# Reading a minibinder's interface with Mini-ribonuclease 3

A tyrosine on Mini-ribonuclease 3 sits where a hydrophobic surface of helices meets a loop rich in glycine and glutamate, offering both a ring to pack against and a hydroxyl for hydrogen bonds. A 91-residue minibinder lays its second and third helices across this site. All structures and binding effects described here are computed, and none is measured.

Target sequence: MDLHELDLILGGEGEVDPKEISPLGLAYIGDAVYEMFVRLTVLTDGNAPVNRLHKKAKDLVNAKAQAQMYFRIAEELTEEEASVFRRGRNAKSFTTPKNADLMDYRHATGLEALFGYLYLKGEKQRAISLFSLGMADIIKK

Starting binder sequence: SEEERRRAEFERQFRELEAELDREIAEGREEGESPLLRRFAEFLRRALDVMRRKARRAPLSGEYGRLLKDEFDKLRELMRELAEERRAARQ

Structure prediction before any mutation:
Amino acid sequence: MDLHELDLILGGEGEVDPKEISPLGLAYIGDAVYEMFVRLTVLTDGNAPVNRLHKKAKDLVNAKAQAQMYFRIAEELTEEEASVFRRGRNAKSFTTPKNADLMDYRHATGLEALFGYLYLKGEKQRAISLFSLGMADIIKK
Amino acid sequence: SEEERRRAEFERQFRELEAELDREIAEGREEGESPLLRRFAEFLRRALDVMRRKARRAPLSGEYGRLLKDEFDKLRELMRELAEERRAARQ
């Protein structure tokens, strides 16, 4: 995994206090952050990992995959991070995707809120570390 | 050659997306957009720059070029979402 590119896309700290952003607002930006992390990971140099992960990019960003990602990293979360995840997971939604399990959808929303939080807080190394941990068995460095 | 054609197409698409994103950022600043939307736009701008760098890592005439095109298409989709959220915020 080329972690340098993930670091570049995160940039520096912003002016936003993520503790003041609603859980769904955090998930909104976290959806983009997480998806680009996955997609940049499958765009390595021209070596074998690109071919193996190319067809899996969509399989890595769906609600089920994101729920599974959460369970792979859950025990490594700090109290603050776990609280952010739970706020996103418990945020009210009146609709669910047609073909997604409700619990998978809620866990995916919680995961997205977590990554949105880390991005807005400027916790670049932490976001990369958690992402790398949850992807380790899939990418196989 | 096909590689030259693919690189020319990539540069054209990059310039178009860059210009569109720069316009969205400028419009947001003029309209006093929310800090959240500003951070979203900044994220997209950096993602675009990273994609330009990745285009130099391998030939675009093969599988890598198709992957990179998919990434451009996704980034373009995210920019449409930014524009939509900005219009909704004005209301």

The tyrosine is target Y119. Nearby, target I9, I29, A32, V33 and M36 form the nonpolar center of the site. Each mutant is made from the working design, meaning the best binder so far, and compared with it.

## The margins of the hydrophobic patch

The first mutant changes L to F at position 36, in binder helix 2, where leucine rests against target I29 and L120. This is expected to hurt. The model cannot place the mutant reliably, so its contacts are unknown; a rigid ring may fit this spot less well than leucine.

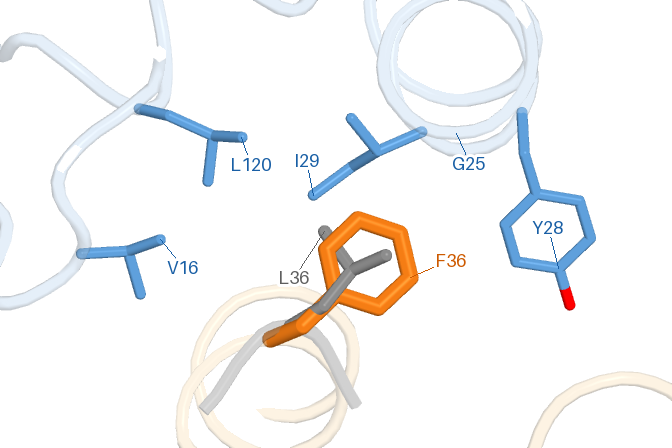
L to F at position 36, with the old side chain gray, the new one orange, and target residues including I29 and L120 blue. The close-ups each come from a single predicted structure, whose polar contacts are dashed; the text follows the consensus of the predictions, so the two can differ.

The next mutant combines L to T at position 36, R to F at position 46 and R to L at position 66. Binder L36 meets target I29 and L120, binder R46 meets target I9 and G11, and binder R66 has no lasting contact. The predicted effect is negative. No dependable arrangement emerges, and the loss cannot be assigned to one mutation.

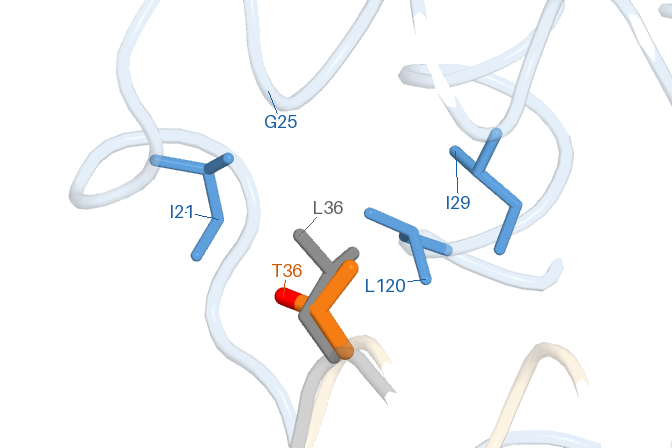
L to T at position 36, overlaid on the earlier pose near target I21, G25, I29 and L120.

In helix 3, L to T at position 67 replaces a leucine lying against target H54. The modelled interaction gets much weaker. The new contacts are uncertain, but threonine, being shorter and more polar, probably covers the histidine ring less well.

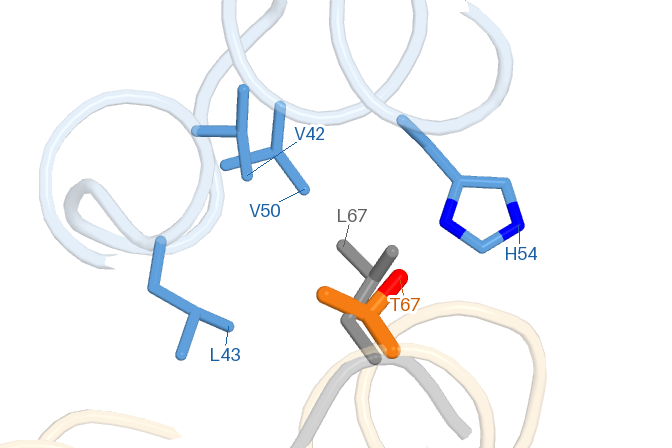
L to T at position 67, overlaid on the earlier pose near target V42, L43, V50 and H54.

R to L at position 39 comes together with L to Q at position 67 and E to Y at position 71. Binder R39 touches target G14, Y119 and L120 and hydrogen-bonds to the backbone of the last two. Binder L67 meets target H54, and binder E71 forms a salt bridge with the target's own R39. The combination is expected to hurt. Its placement is unresolved, and lost polar bonds or lost packing could be responsible.

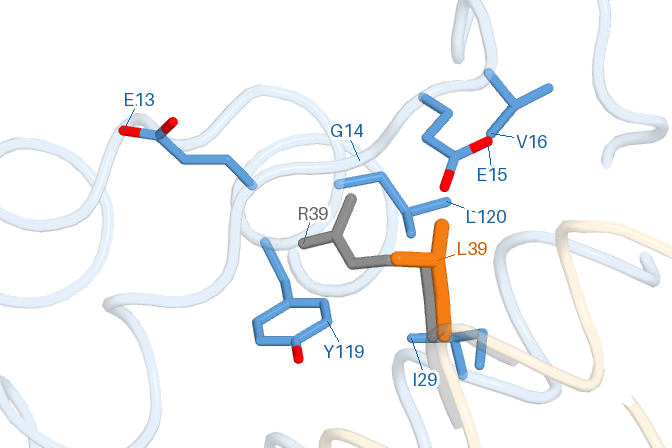
R to L at binder position 39, near target G14, V16, Y119 and L120.

## The central patch and its acidic border

F to V at position 43 alters a helix 2 residue surrounded by target I9, A32, V33, M36 and Y119. The predicted effect is strongly negative. The model finds no reliable binding geometry, plausibly because valine, though hydrophobic, is too small to span the surface that the ring covers.

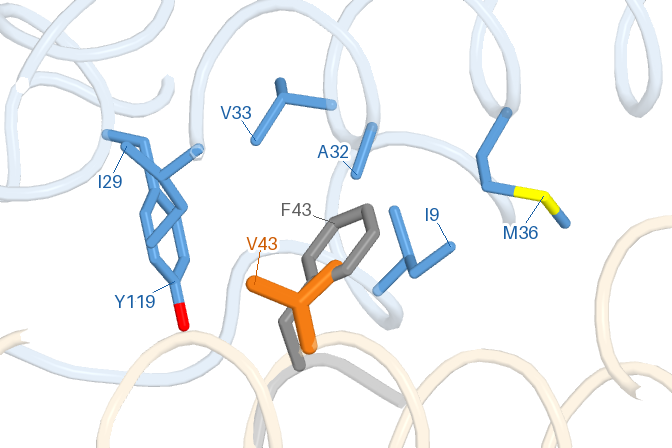
F to V at position 43, overlaid on the earlier pose among target I9, A32, V33, M36 and Y119.

In helix 3, L to R at position 78 puts a charge where leucine touches target A32 and M36. Predicted binding is essentially unchanged, and the leucine stays. The arginine lies against target D31 and A32 and forms salt bridges with D31 and E35. These may only offset the lost M36 contact and the cost of drawing charges out of water.

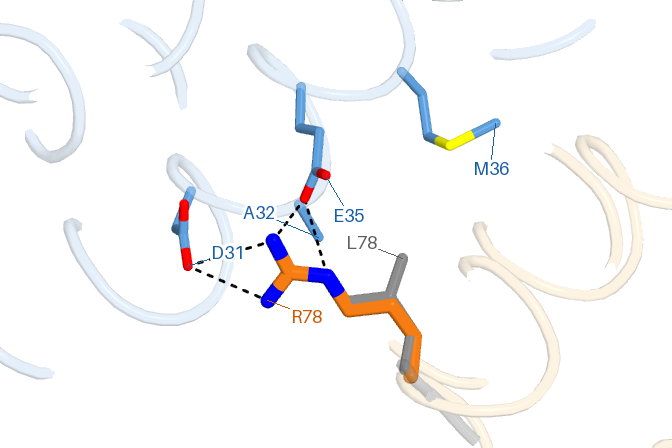
L to R at position 78, beside target D31, A32, E35 and M36.

## The glycine-rich loop and nearby helices

R to N at position 38 removes the helix 2 arginine that pairs with target E15. The modelled interaction gets weaker. Although the mutant's position is uncertain, a short, neutral asparagine cannot make that salt bridge, which may explain the loss.

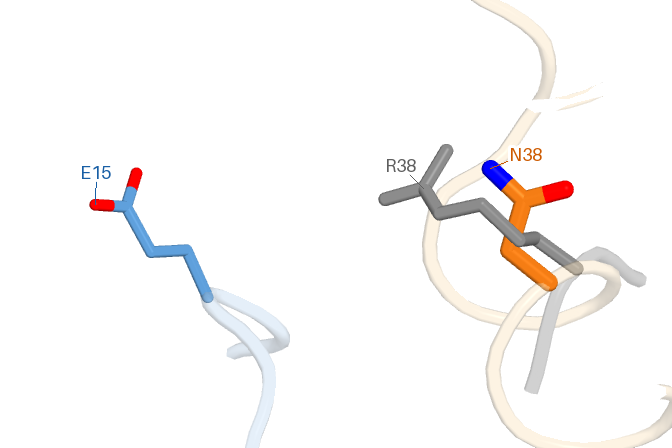
R to N at position 38, beside target E15.

Two turns along, R to L at position 46 replaces the arginine lying over target I9 and G11. This is expected to hurt badly. No trustworthy contacts emerge. A helix end running into a glycine loop typically exposes backbone oxygens, which may suit arginine's hydrogen-bonding tip better than a hydrocarbon.

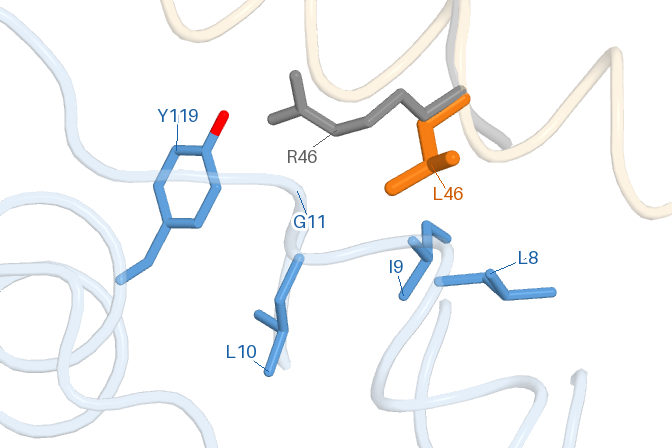
R to L at position 46, overlaid on the earlier pose near target I9, L10, G11 and Y119.

R to F at position 46, now alone, exchanges that same neighbor of target I9 and G11 for a ring. The predicted effect is strongly negative, and the placement is again unresolved. Since neither hydrophobic replacement serves, arginine's polarity or reach probably matters. The earlier triple mutant containing this mutation suffers less, for reasons the contacts do not reveal.

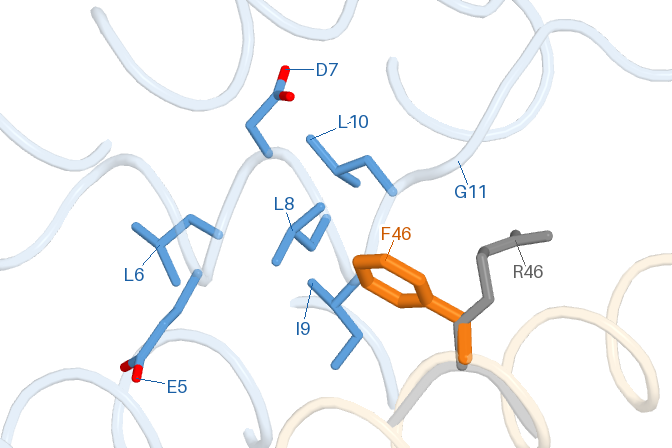
R to F at position 46, overlaid on the earlier pose along target E5 through G11.

Another mutant joins L to G at position 36, F to Y at position 40 and K to S at position 54. Binder L36 touches target I29 and L120, while binder F40 touches target Y28, I29 and A32. Binder K54 lies along target E5, L40 and L43, with a salt bridge to E5 and a hydrogen bond to the L43 backbone. The modelled interaction becomes far weaker. Without a reliable structure or single mutants, the causes cannot be separated. The starting sequence remains the working design.

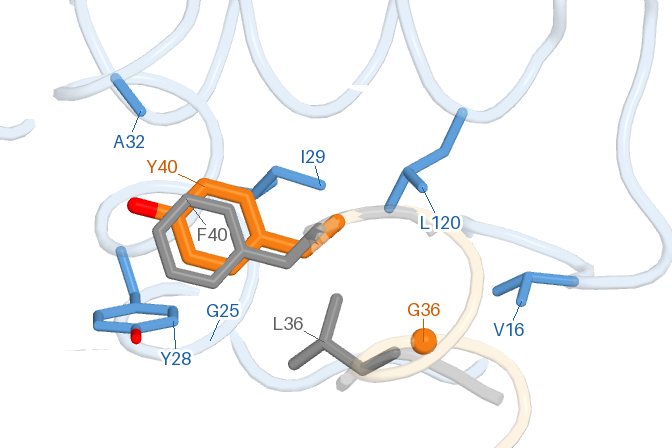
F to Y at position 40 and L to G at position 36, overlaid on the earlier pose near target Y28, I29, A32 and L120.

## The charged rim around target R39 and E5

K to G at position 74 removes a helix 3 side chain that touches target E35 and R39 and forms a salt bridge with E35. This is expected to help, and G74 enters the working design. Glycine only grazes those residues, but binder R39 gains a hydrogen bond to target Y119, and binder L78 reaches target E35. Binder E81 also approaches the like-charged target D31. Removing a positive charge near target R39, or letting the helices settle differently, may outweigh the lost bridge.

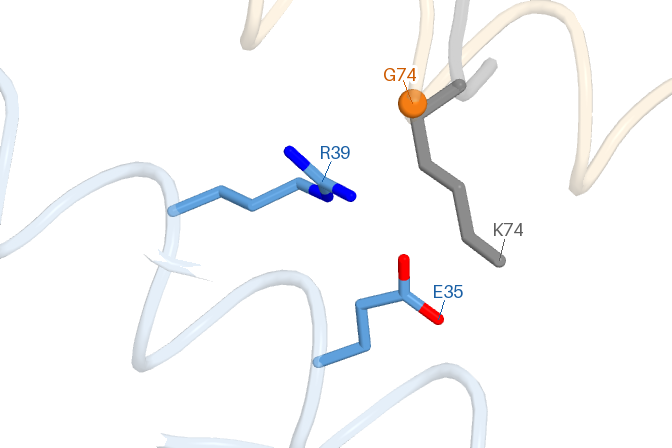
K to G at position 74, facing target E35 and R39.

K to H at position 54 changes a helix 2 lysine that now touches target E5 and L43, pairing with E5 and bonding to the L43 backbone. The predicted effect is strongly negative, so lysine stays. The mutant has no dependable placement; histidine is shorter and mostly neutral, and probably partners the glutamate poorly.

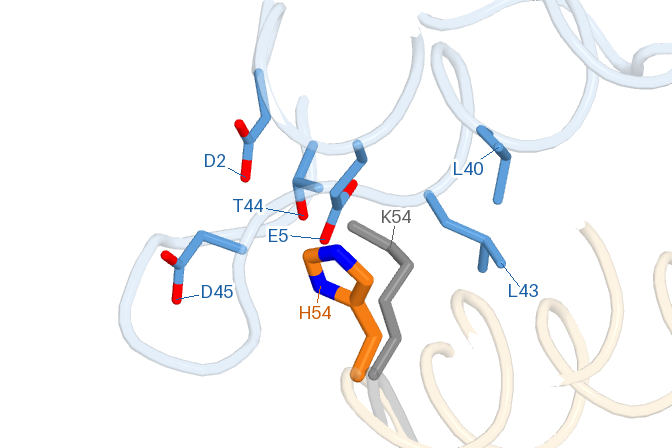
K to H at position 54, overlaid on the earlier pose near target E5, L40 and L43.

E to A at position 71 trims a helix 3 glutamate that contacts target R39 and L43 and forms a salt bridge with that arginine. The modelled interaction gets stronger, and A71 joins G74 in the working design. Alanine still touches target R39, and binder L67 gains contact with target V42. Binder R39 picks up target V16 while losing a hydrogen bond to Y119. A small, helix-favoring residue may permit packing worth more than the charge pair.

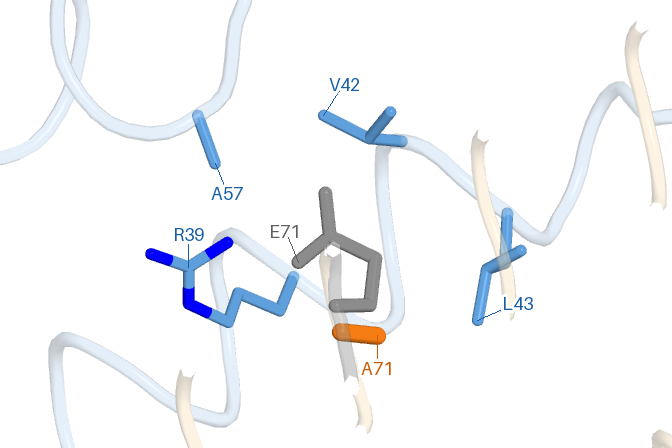
E to A at position 71, near target R39, V42, L43 and A57.

On this background, K to H at position 54 replaces a lysine that still touches target L43 and pairs with E5. It is expected to hurt greatly and is not kept. Histidine touches both residues but forms no salt bridge, suggesting that the charge matters here. Elsewhere, binder M51 gains contact with target M36, and binder R39 loses target V16.

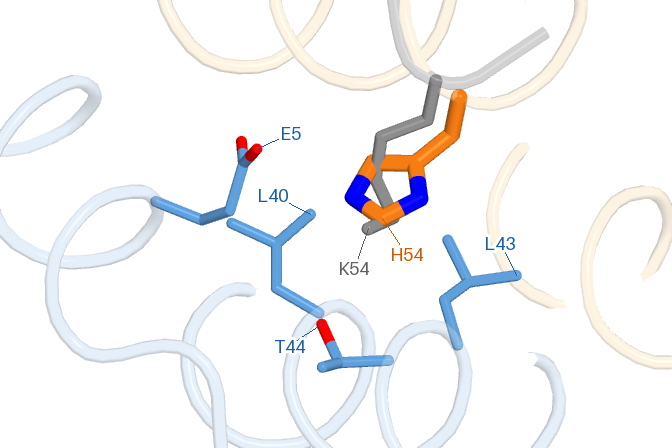
K to H at position 54, beside target E5, L40, L43 and T44.

## Across the site, from target Y28 to E5

The next mutant combines F to Y at position 40, M to I at position 51 and G to K at position 74. Binder F40 rests on target Y28, I29 and A32. Binder M51 only brushes target M36, L40 and L43, as binder G74 does target E35 and R39. The predicted effect is positive, and all three mutations are carried forward.

Binder Y40 keeps the ring's partners, and I51 stays in faint contact with target M36 and L40. Binder K74 lies against target E35 and M36, near the like charge of target R39, which loses a backbone hydrogen bond with binder D70. These contacts do not clearly explain the gain, but lysine's return shows that glycine is not required at position 74.

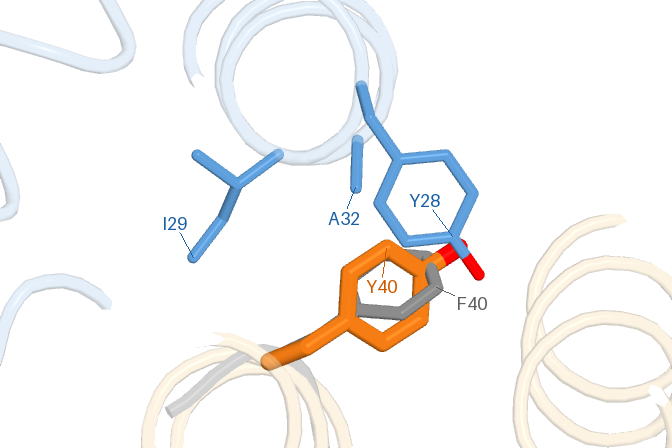
F to Y at position 40, against target Y28, I29 and A32.

In this working design, K to H at position 54 again replaces the lysine that meets target L43 and pairs with E5. The modelled interaction weakens, though less sharply than before, and lysine is retained. Histidine keeps both neighbors without the salt bridge, which again points to charge.

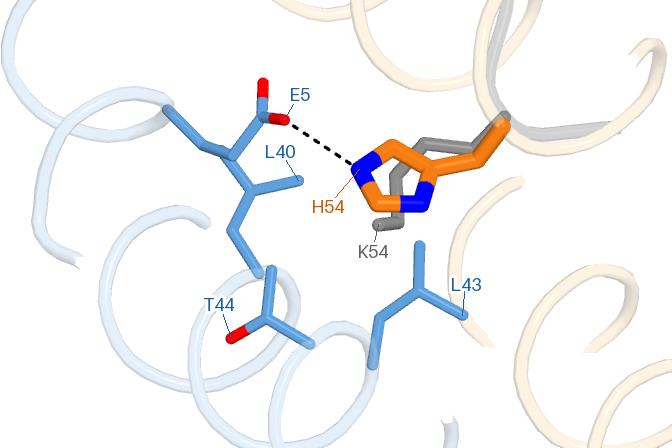
K to H at position 54, with target E5, L40, L43 and T44.

Y to F at position 40 takes the hydroxyl off the ring resting on target Y28, I29 and A32. The predicted effect is about neutral, so Y40 stays. Phenylalanine has the same partners, although binder P35 loses contact with target V16. The hydroxyl appears dispensable, which suggests that the earlier gain comes from I51, K74 or both.

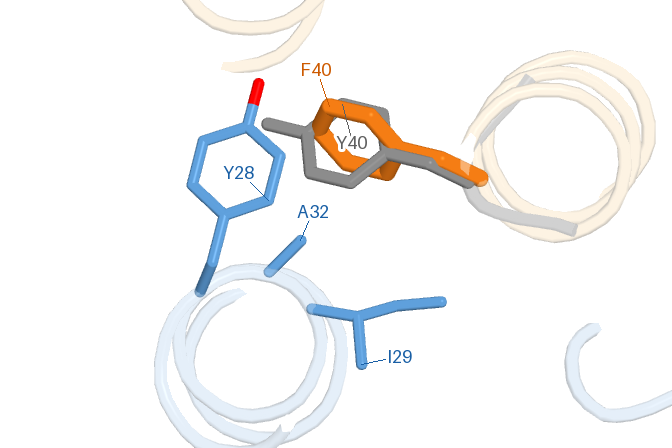
Y to F at position 40, against target Y28, I29 and A32.

## The whole interface

The best design overall carries F to Y at position 40, M to I at position 51 and E to A at position 71. Its modelled interaction is much stronger than the starting design's, and its interface is predicted with confidence.

Final binder sequence: SEEERRRAEFERQFRELEAELDREIAEGREEGESPLLRRYAEFLRRALDVIRRKARRAPLSGEYGRLLKDAFDKLRELMRELAEERRAARQ

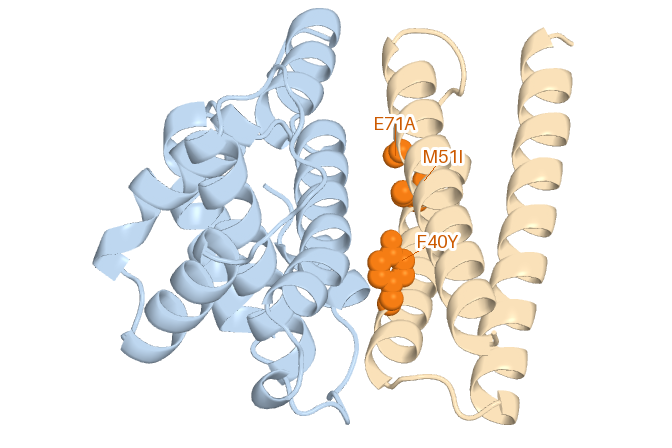
The final complex, with the target pale blue, the binder pale orange, and side chains that differ from the start as orange spheres.

The predictions favor a hydrophobic center built on binder F43, whose large ring spans the target from I9 and M36 to Y119. Around it, they favor leucine at position 36 against target I29, either F or Y at position 40 against target Y28, and leucine at position 67 against target V42 and H54.

Along helix 2, they favor long, positive side chains: binder R38 for target E15, binder K54 for target E5, and binder R46, which in the final model hydrogen-bonds to target Y119 and the backbone of I9 and L10. Binder R39 also engages Y119, though it is never mutated alone. Helix 3 appears to depend less on salt bridges: alanine is preferred to glutamate at position 71, position 78 accepts L or R, and the choice at position 74 may depend on its neighbors. For predicted binding, the changes to avoid are shrinking F43, putting threonine at position 67 or phenylalanine at position 36, making position 46 hydrophobic, and giving up the charge at position 38 or 54.